Interviewer: The target is the endoribonuclease YbeY from Gammaproteobacteria: MLQVDINQQASLPDAIDESQLCAWIKSAYLEQQSPVAAEVSVAIVEPHTIQALNAEFREQEKPTNVLAFPAGDTAQGETRHLGDIVLCAAIIEREAMDQRKHSAFHWAHMAVHGMLHLQGYDHIEAGQAARMENLEIKLLAGLGIANPYSHELAN

The starting binder is: DRERRNAVRFAIMQIRLIFRHYGEKYDGPGISIDEAIAALPAADPEIGELFDEFESVLRRLERGGDSFDDLLAELNELLSAMRERAARLA

The predicted pose of the binder on its target:
Amino acid sequence: MLQVDINQQASLPDAIDESQLCAWIKSAYLEQQSPVAAEVSVAIVEPHTIQALNAEFREQEKPTNVLAFPAGDTAQGETRHLGDIVLCAAIIEREAMDQRKHSAFHWAHMAVHGMLHLQGYDHIEAGQAARMENLEIKLLAGLGIANPYSHELAN
Amino acid sequence: DRERRNAVRFAIMQIRLIFRHYGEKYDGPGISIDEAIAALPAADPEIGELFDEFESVLRRLERGGDSFDDLLAELNELLSAMRERAARLA
């Protein structure tokens, strides 16, 4: 069972509430049948904050809209902390507008993306990227959300 | 209140990331946060003392009873001290 802690240092957009974000995060947790309790921390921040975190800790993956900080393979007492996801509301909203995506669909994609990083997926090499993108597409389809990568063909 | 709790949780997140960063500096990238934290007292006793203070704040938060304003003030002092130490090591 996954516990999701959402921390709004910046406001979520009107189209999205914490309940929706929590549900998207939980849908991307691949060990839902595990008897071990797990938790994840999600922070919603402003652009200057995510830029400072990126600069200080030098995350390898980009986009700058999302940072994921896996905690590693740790069990702390009764609950396993998966790590932290940091989402920049202003950048995610601007991307949705620029790409003509529904705000909620883009947010769901970012939530799934961050959760897969916490669980050991990455996109540094082309083969790894394809595996991660295919899993994102599958998980989002289960949420009723169209393939987020199909719209990028227009550019 | 909720805003104060959220500020405390965000400060805790930043402190954990700083401890991991220090551990990676001494043992190399790719170690877990727990491994990084375990290495700190031997590698840098001053940072180890700051970790002990951090653990004390975490235990007080779990126990309850402390005001979030007091916890936040302590966490912000820890953040400042850790960042000052990091700057001196750079």

Designer: Every structure and outcome here comes from a computer model, not from an experiment.

Interviewer: The first step is His21→Arg with Ser32→Ile. The binder's His21 rests on target Phe57, and Ser32 grazes Gly72 and Asp73. What happens to binding?

Designer: It is predicted to weaken. Arg21 keeps Phe57 and hydrogen-bonds to the target's Glu56 backbone, while Ile32 only brushes Asp73. These contacts don't explain the drop.

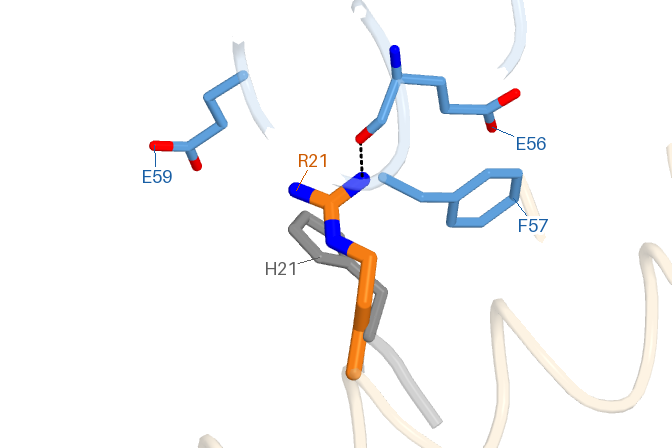
His21→Arg near Glu56 and Phe57, with the old side chain gray, the new one orange and target residues blue. Only one of the repeated predictions is pictured each time, with dashes for its possible hydrogen bonds; some don't hold up in repeat predictions, and the text doesn't count them.

Interviewer: Take Arg2→Lys, Met13→Gln and Asp34→Glu. Arg2 forms a salt bridge with target Glu18, Met13 lies against Asp84 and Val86, and Asp34 touches Thr74 and hydrogen-bonds to Gln76. Would I get a better binder?

Designer: No, a far worse one by prediction, with no reliable pose. Polar glutamine may suit methionine's packing site poorly, but the changes can't be separated.

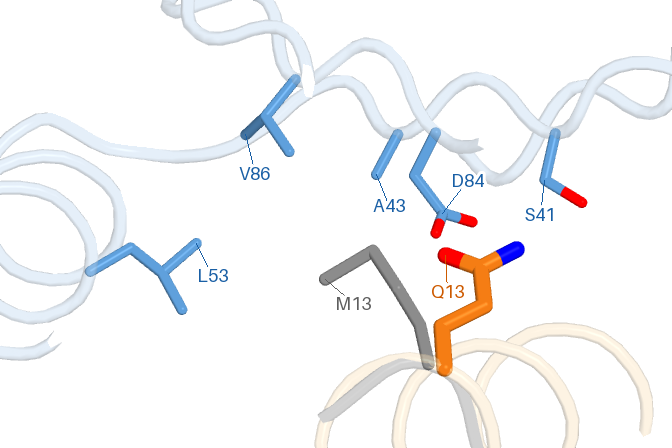
Met13→Gln near target Asp84 and Val86.

Interviewer: Are Phe10→Gln and Met13→Trp worth it? Phe10, on the binder's first helix, covers target Gln9, Ala43, Val45 and Thr49.

Designer: Probably not; predicted binding falls steeply, and the model can't place the binder confidently. Glutamine gives up a hydrophobic ring, and tryptophan may be too bulky.

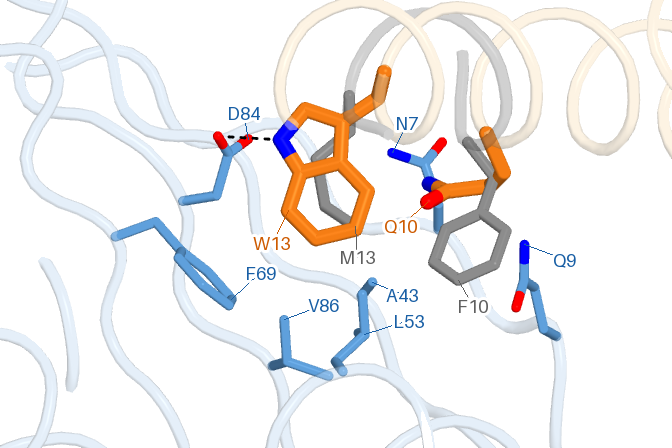
Phe10→Gln and Met13→Trp near target Gln9, Ala43 and Asp84.

Interviewer: Asn6 contacts target Asn7, Leu17 sits on Phe57 and Phe69, and Arg20 hydrogen-bonds to Pro70's backbone. Are Asn6→Asp, Leu17→Ile and Arg20→Phe harmful or helpful?

Designer: Helpful, the model suggests, so this becomes the parent sequence. Asp6 keeps Asn7, Ile17 meets target Leu53 and Phe69, and Phe20 also packs against Phe69. The binder's Met13 trades Val86 for Ser41, Val42 and Ala43. Better hydrophobic packing may account for the gain.

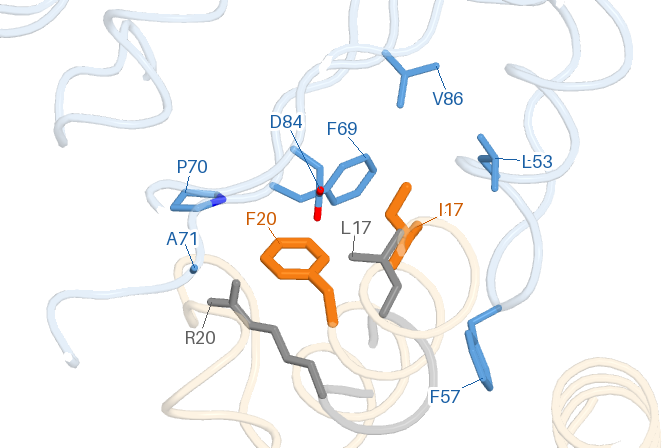
Leu17→Ile and Arg20→Phe near target Leu53, Phe57 and Phe69.

Interviewer: What do Gln14→Phe and Asp34→Met do? Gln14 skims target Leu53, while Asp34 now lies against Ala71, hydrogen-bonded backbone to backbone.

Designer: Predicted binding becomes much weaker, without a dependable pose. Phenylalanine might crowd the helix face, though either change could be responsible.

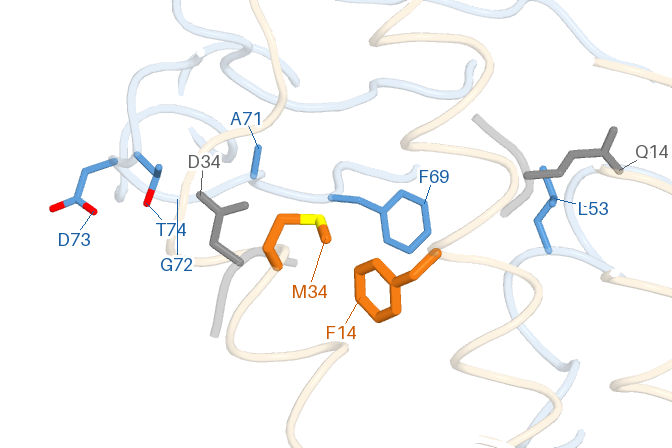
Asp34→Met and Gln14→Phe, laid onto the earlier pose, near target Ala71 and Leu53.

Interviewer: Would Arg2→Glu with Asp6→Tyr be an upgrade? Arg2 currently has no lasting partner, and Asp6 touches target Asn7, with a backbone hydrogen bond.

Designer: No, it is predicted to be far worse, and its placement is uncertain. Glu2 could repel target Glu18, and tyrosine may not fit beside Asn7.

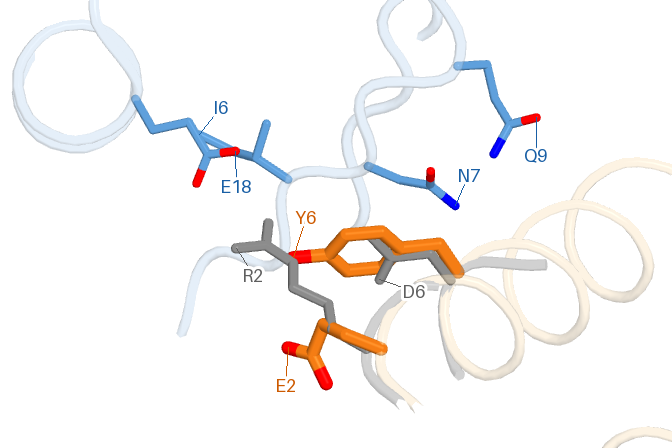
Asp6→Tyr and Arg2→Glu near target Asn7 and Glu18.

Interviewer: I'm thinking about Met13→Val and Ile17→Leu. Met13 spans target Ser41 to Ala43 plus Asp84, and Ile17 touches Leu53 and Phe69. Worthwhile?

Designer: Probably not; a large loss is expected. Leu17 returns to Phe57 and Phe69, while Val13 keeps only Asp84. Valine seems too short to reach across the target's strands.

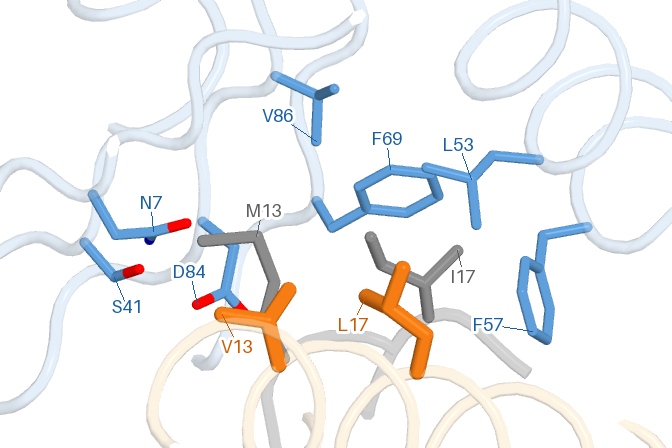
Met13→Val and Ile17→Leu near target Ser41, Asp84 and Phe69.

Interviewer: Do Arg9→Ser and Asp34→Glu hurt or help? Arg9 has a salt bridge to target Asp5, and Asp34 holds Ala71.

Designer: They help, by prediction, and both carry forward. Ser9 hydrogen-bonds to Asp5 and touches Asn7, while Glu34 just grazes Thr74 and Ala75. The pose shifts, with binder Arg2 and Asp6 forming new hydrogen bonds to target Ile6, Gln8 and Gln9. Perhaps the smaller serine lets the helix settle against that strand.

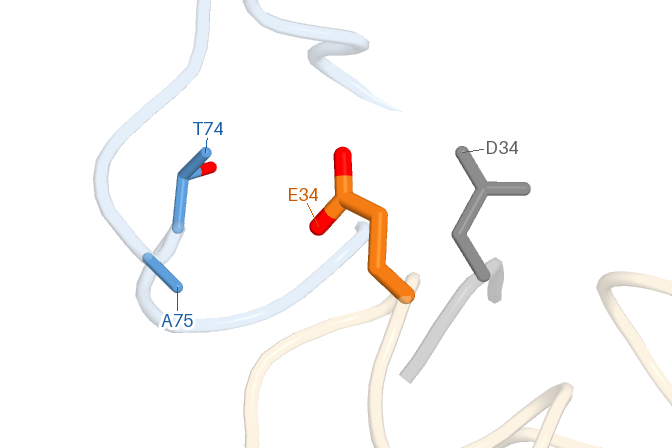
Asp34→Glu near target Thr74 and Ala75, with the old binder laid onto the new pose.

Interviewer: What follows from Arg2→Gly, Phe20→Ile and Tyr22→Ala? Arg2 now bonds to target Ile6 and Glu18, Phe20 lies on Ala71 and Gly72, and Tyr22 hydrogen-bonds to Glu56 and rests on Phe57.

Designer: Binding weakens greatly in the model. Gly2 and Ala22 have no steady contacts, and Ile20 keeps only Ala71. Stripping anchors from both ends of the helix is the likely cause.

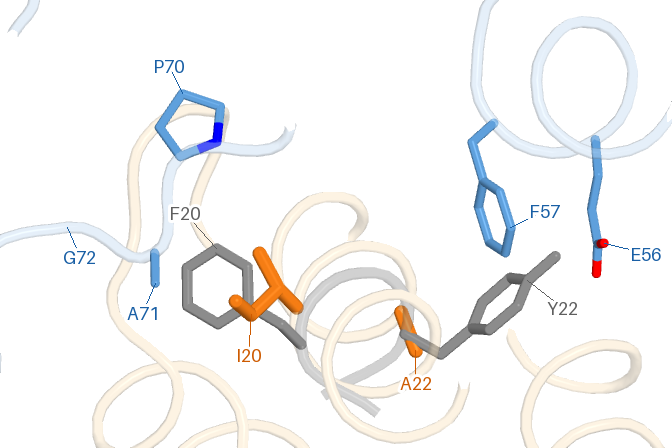
Phe20→Ile and Tyr22→Ala near target Ala71, Glu56 and Phe57.

Interviewer: Asp6 touches target Asn7 and hydrogen-bonds to Gln8 and Gln9, and Ala7 brushes Gln9. Should I order Asp6→Thr with Ala7→Ser?

Designer: No, the prediction is much worse, with no convincing pose. Threonine may not reproduce aspartate's hydrogen bonding, and both replacements tend to favor helices less.

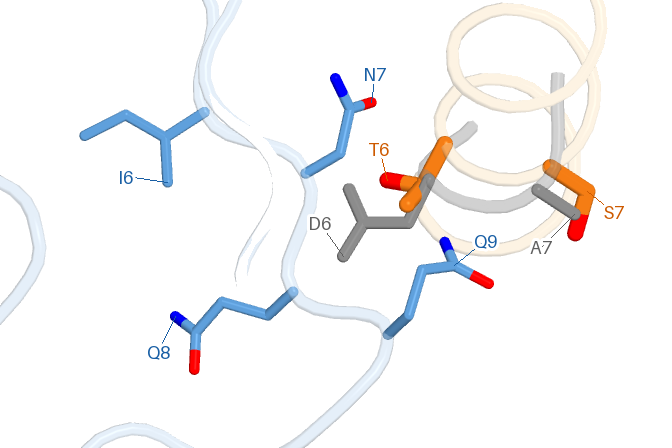
Asp6→Thr and Ala7→Ser near target Asn7, Gln8 and Gln9.

Interviewer: Are Ile33→Leu and Pro41→Val worth trying? Both are in the binder's second helix, where Ile33 touches target Ala71 and Pro41 has no regular partner.

Designer: Probably, yes. A gain is predicted, making this the parent sequence. Neither new residue holds the target, though binder Tyr22 now packs against Glu56. Removing proline might steady the helix, but the contacts offer little explanation.

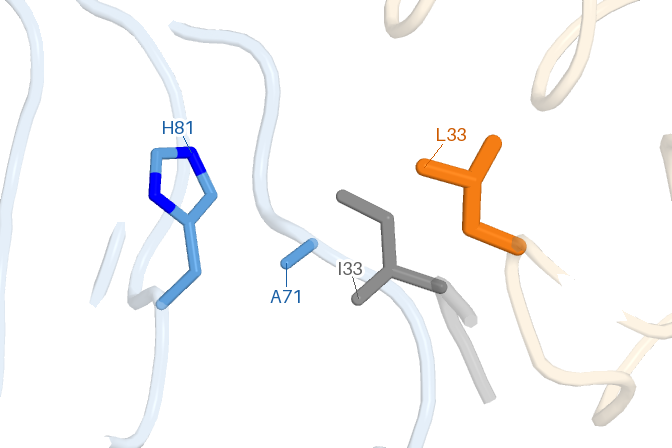
Ile33→Leu near target Ala71 and His81.

Interviewer: Are Ile18→Arg, Ile31→Arg and Leu72→Val harmful or helpful? Ile18 leans on target Phe57, Ile31 skims Gly72 and Asp73, and Leu72 makes no stable target contact.

Designer: Harmful, the model suggests. Arg18 keeps Phe57 and adds a salt bridge to target Glu56, while Arg31 and Val72 hold nothing. Binder Tyr22 loses Phe57, so arginine may be displacing it.

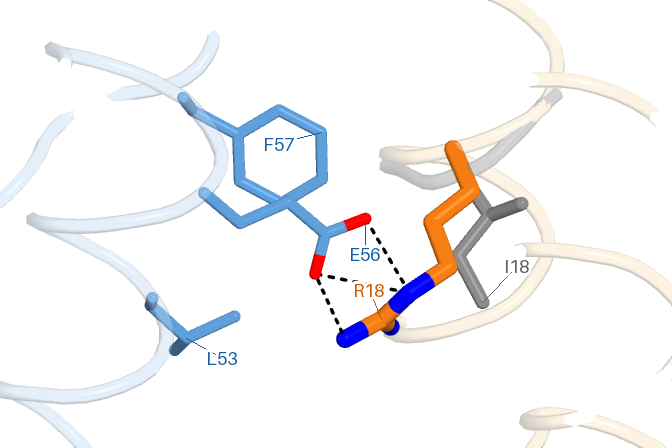
Ile18→Arg near target Glu56 and Phe57.

Interviewer: How do Ile31→Arg and Glu53→Gln affect binding? The binder's Glu53 has no steady target partner.

Designer: Predicted binding is about unchanged, and the parent sequence stays. Arg31 grazes target Gly72 and Gln53 remains unengaged, so both seem peripheral. That makes Arg31 a less likely cause of the previous loss.

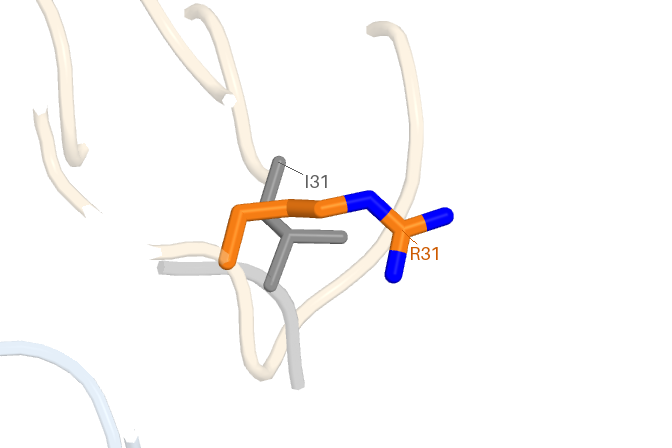
Ile31→Arg, with no target residue close enough to draw.

Interviewer: Would Ile18→Arg with Ala90→Gln give a better binder? Ala90 ends the chain, without lasting target contact.

Designer: No, a much worse one, computationally. Gln90 stays uninvolved. Arg18 again pairs with target Glu56, but binder Tyr22 stops packing on Glu56 and Phe57, and Ser9 loses its bond to Asp5. The salt bridge apparently can't compensate.

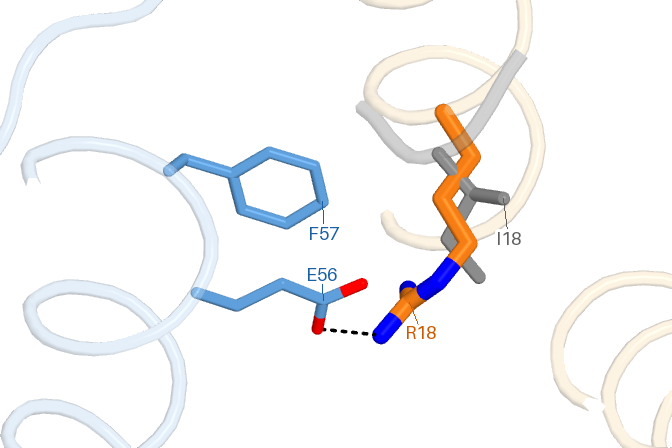
Ile18→Arg beside target Glu56 and Phe57.

Interviewer: Is it worth making Arg2→Gln and Phe10→Tyr? Arg2 still holds target Ile6 and Glu18, and Phe10 covers Gln9, Ala43, Val45 and Thr49.

Designer: Probably not; predicted binding drops sharply. Gln2 lets go, and Tyr10 keeps only Gln9 and Ala43. Glutamine lacks the charge for a salt bridge, and tyrosine's hydroxyl may suit this largely nonpolar patch poorly.

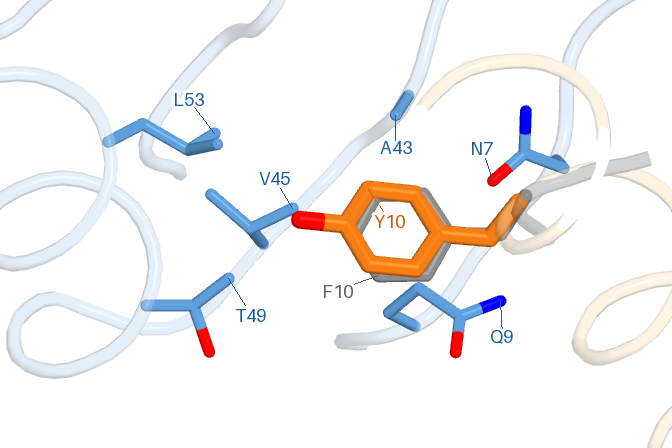
Phe10→Tyr near target Gln9, Ala43, Val45 and Thr49.

Interviewer: Do Ile18→Arg, Leu78→Ile and Ala86→Ile harm or help? Ile18 sits on target Phe57, and the other two, in the binder's fourth helix, have no steady target contacts.

Designer: They are predicted to do considerable harm. Neither new isoleucine engages the target. Arg18 bridges to Glu56, and binder Tyr22 loses its packing there. Arg18 is never tested alone, but every variant carrying it disturbs Tyr22 and fares worse.

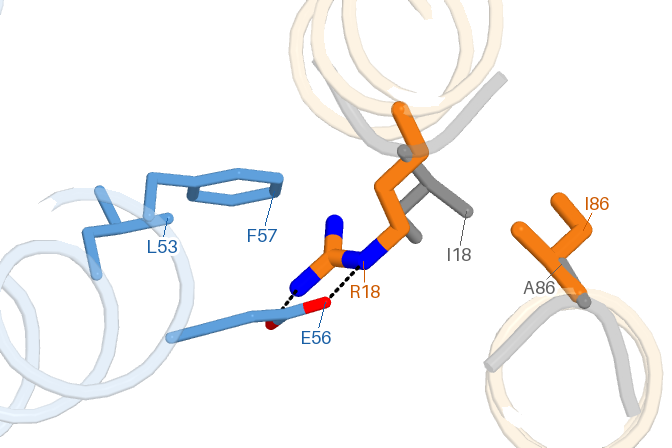
Ile18→Arg and Ala86→Ile near target Leu53, Glu56 and Phe57.

Interviewer: Which design comes out best?

Designer: The one from the Ile33→Leu and Pro41→Val step, which also carries Asp6, Ser9, Ile17, Phe20 and Glu34. It is predicted to bind far better than the start, with a confidently modelled interface: DRERRDAVSFAIMQIRIIFFHYGEKYDGPGISLEEAIAALVAADPEIGELFDEFESVLRRLERGGDSFDDLLAELNELLSAMRERAARLA

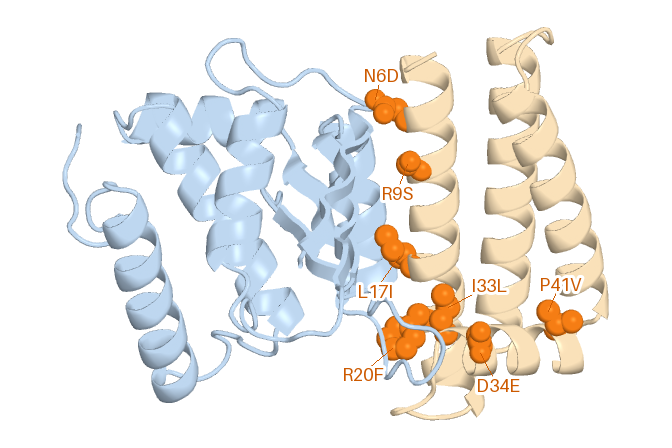
The final complex, with the target pale blue, the binder pale orange and side chains differing from the start as orange spheres.

Interviewer: What does this target want from a binder?

Designer: The predictions favor one main helix with a hydrophobic middle and polar anchors, though grouped changes leave individual credit uncertain. At its beginning, they favor binder Arg2 against target Glu18, and compact hydrogen-bonding Asp6 and Ser9 along the stretch from Asp5 to Gln9.

In the middle, binder Phe10 covers target Ala43 and Val45, and long, flexible Met13 reaches Ser41 to Ala43 and Asp84. Binder Arg16 also pairs with Asp84, although it is never varied. Farther along, binder Ile17, Ile18, His21 and Tyr22 gather around target Phe57, with Phe20 on Gly72, while binder Lys25 and Arg83 pair with Glu59 and Glu56.

The predictions argue against replacing the binder's Arg2, adding polarity at position 10, putting a short, polar or very bulky residue at 13, or gaining a salt bridge at 18 at the expense of Tyr22's packing.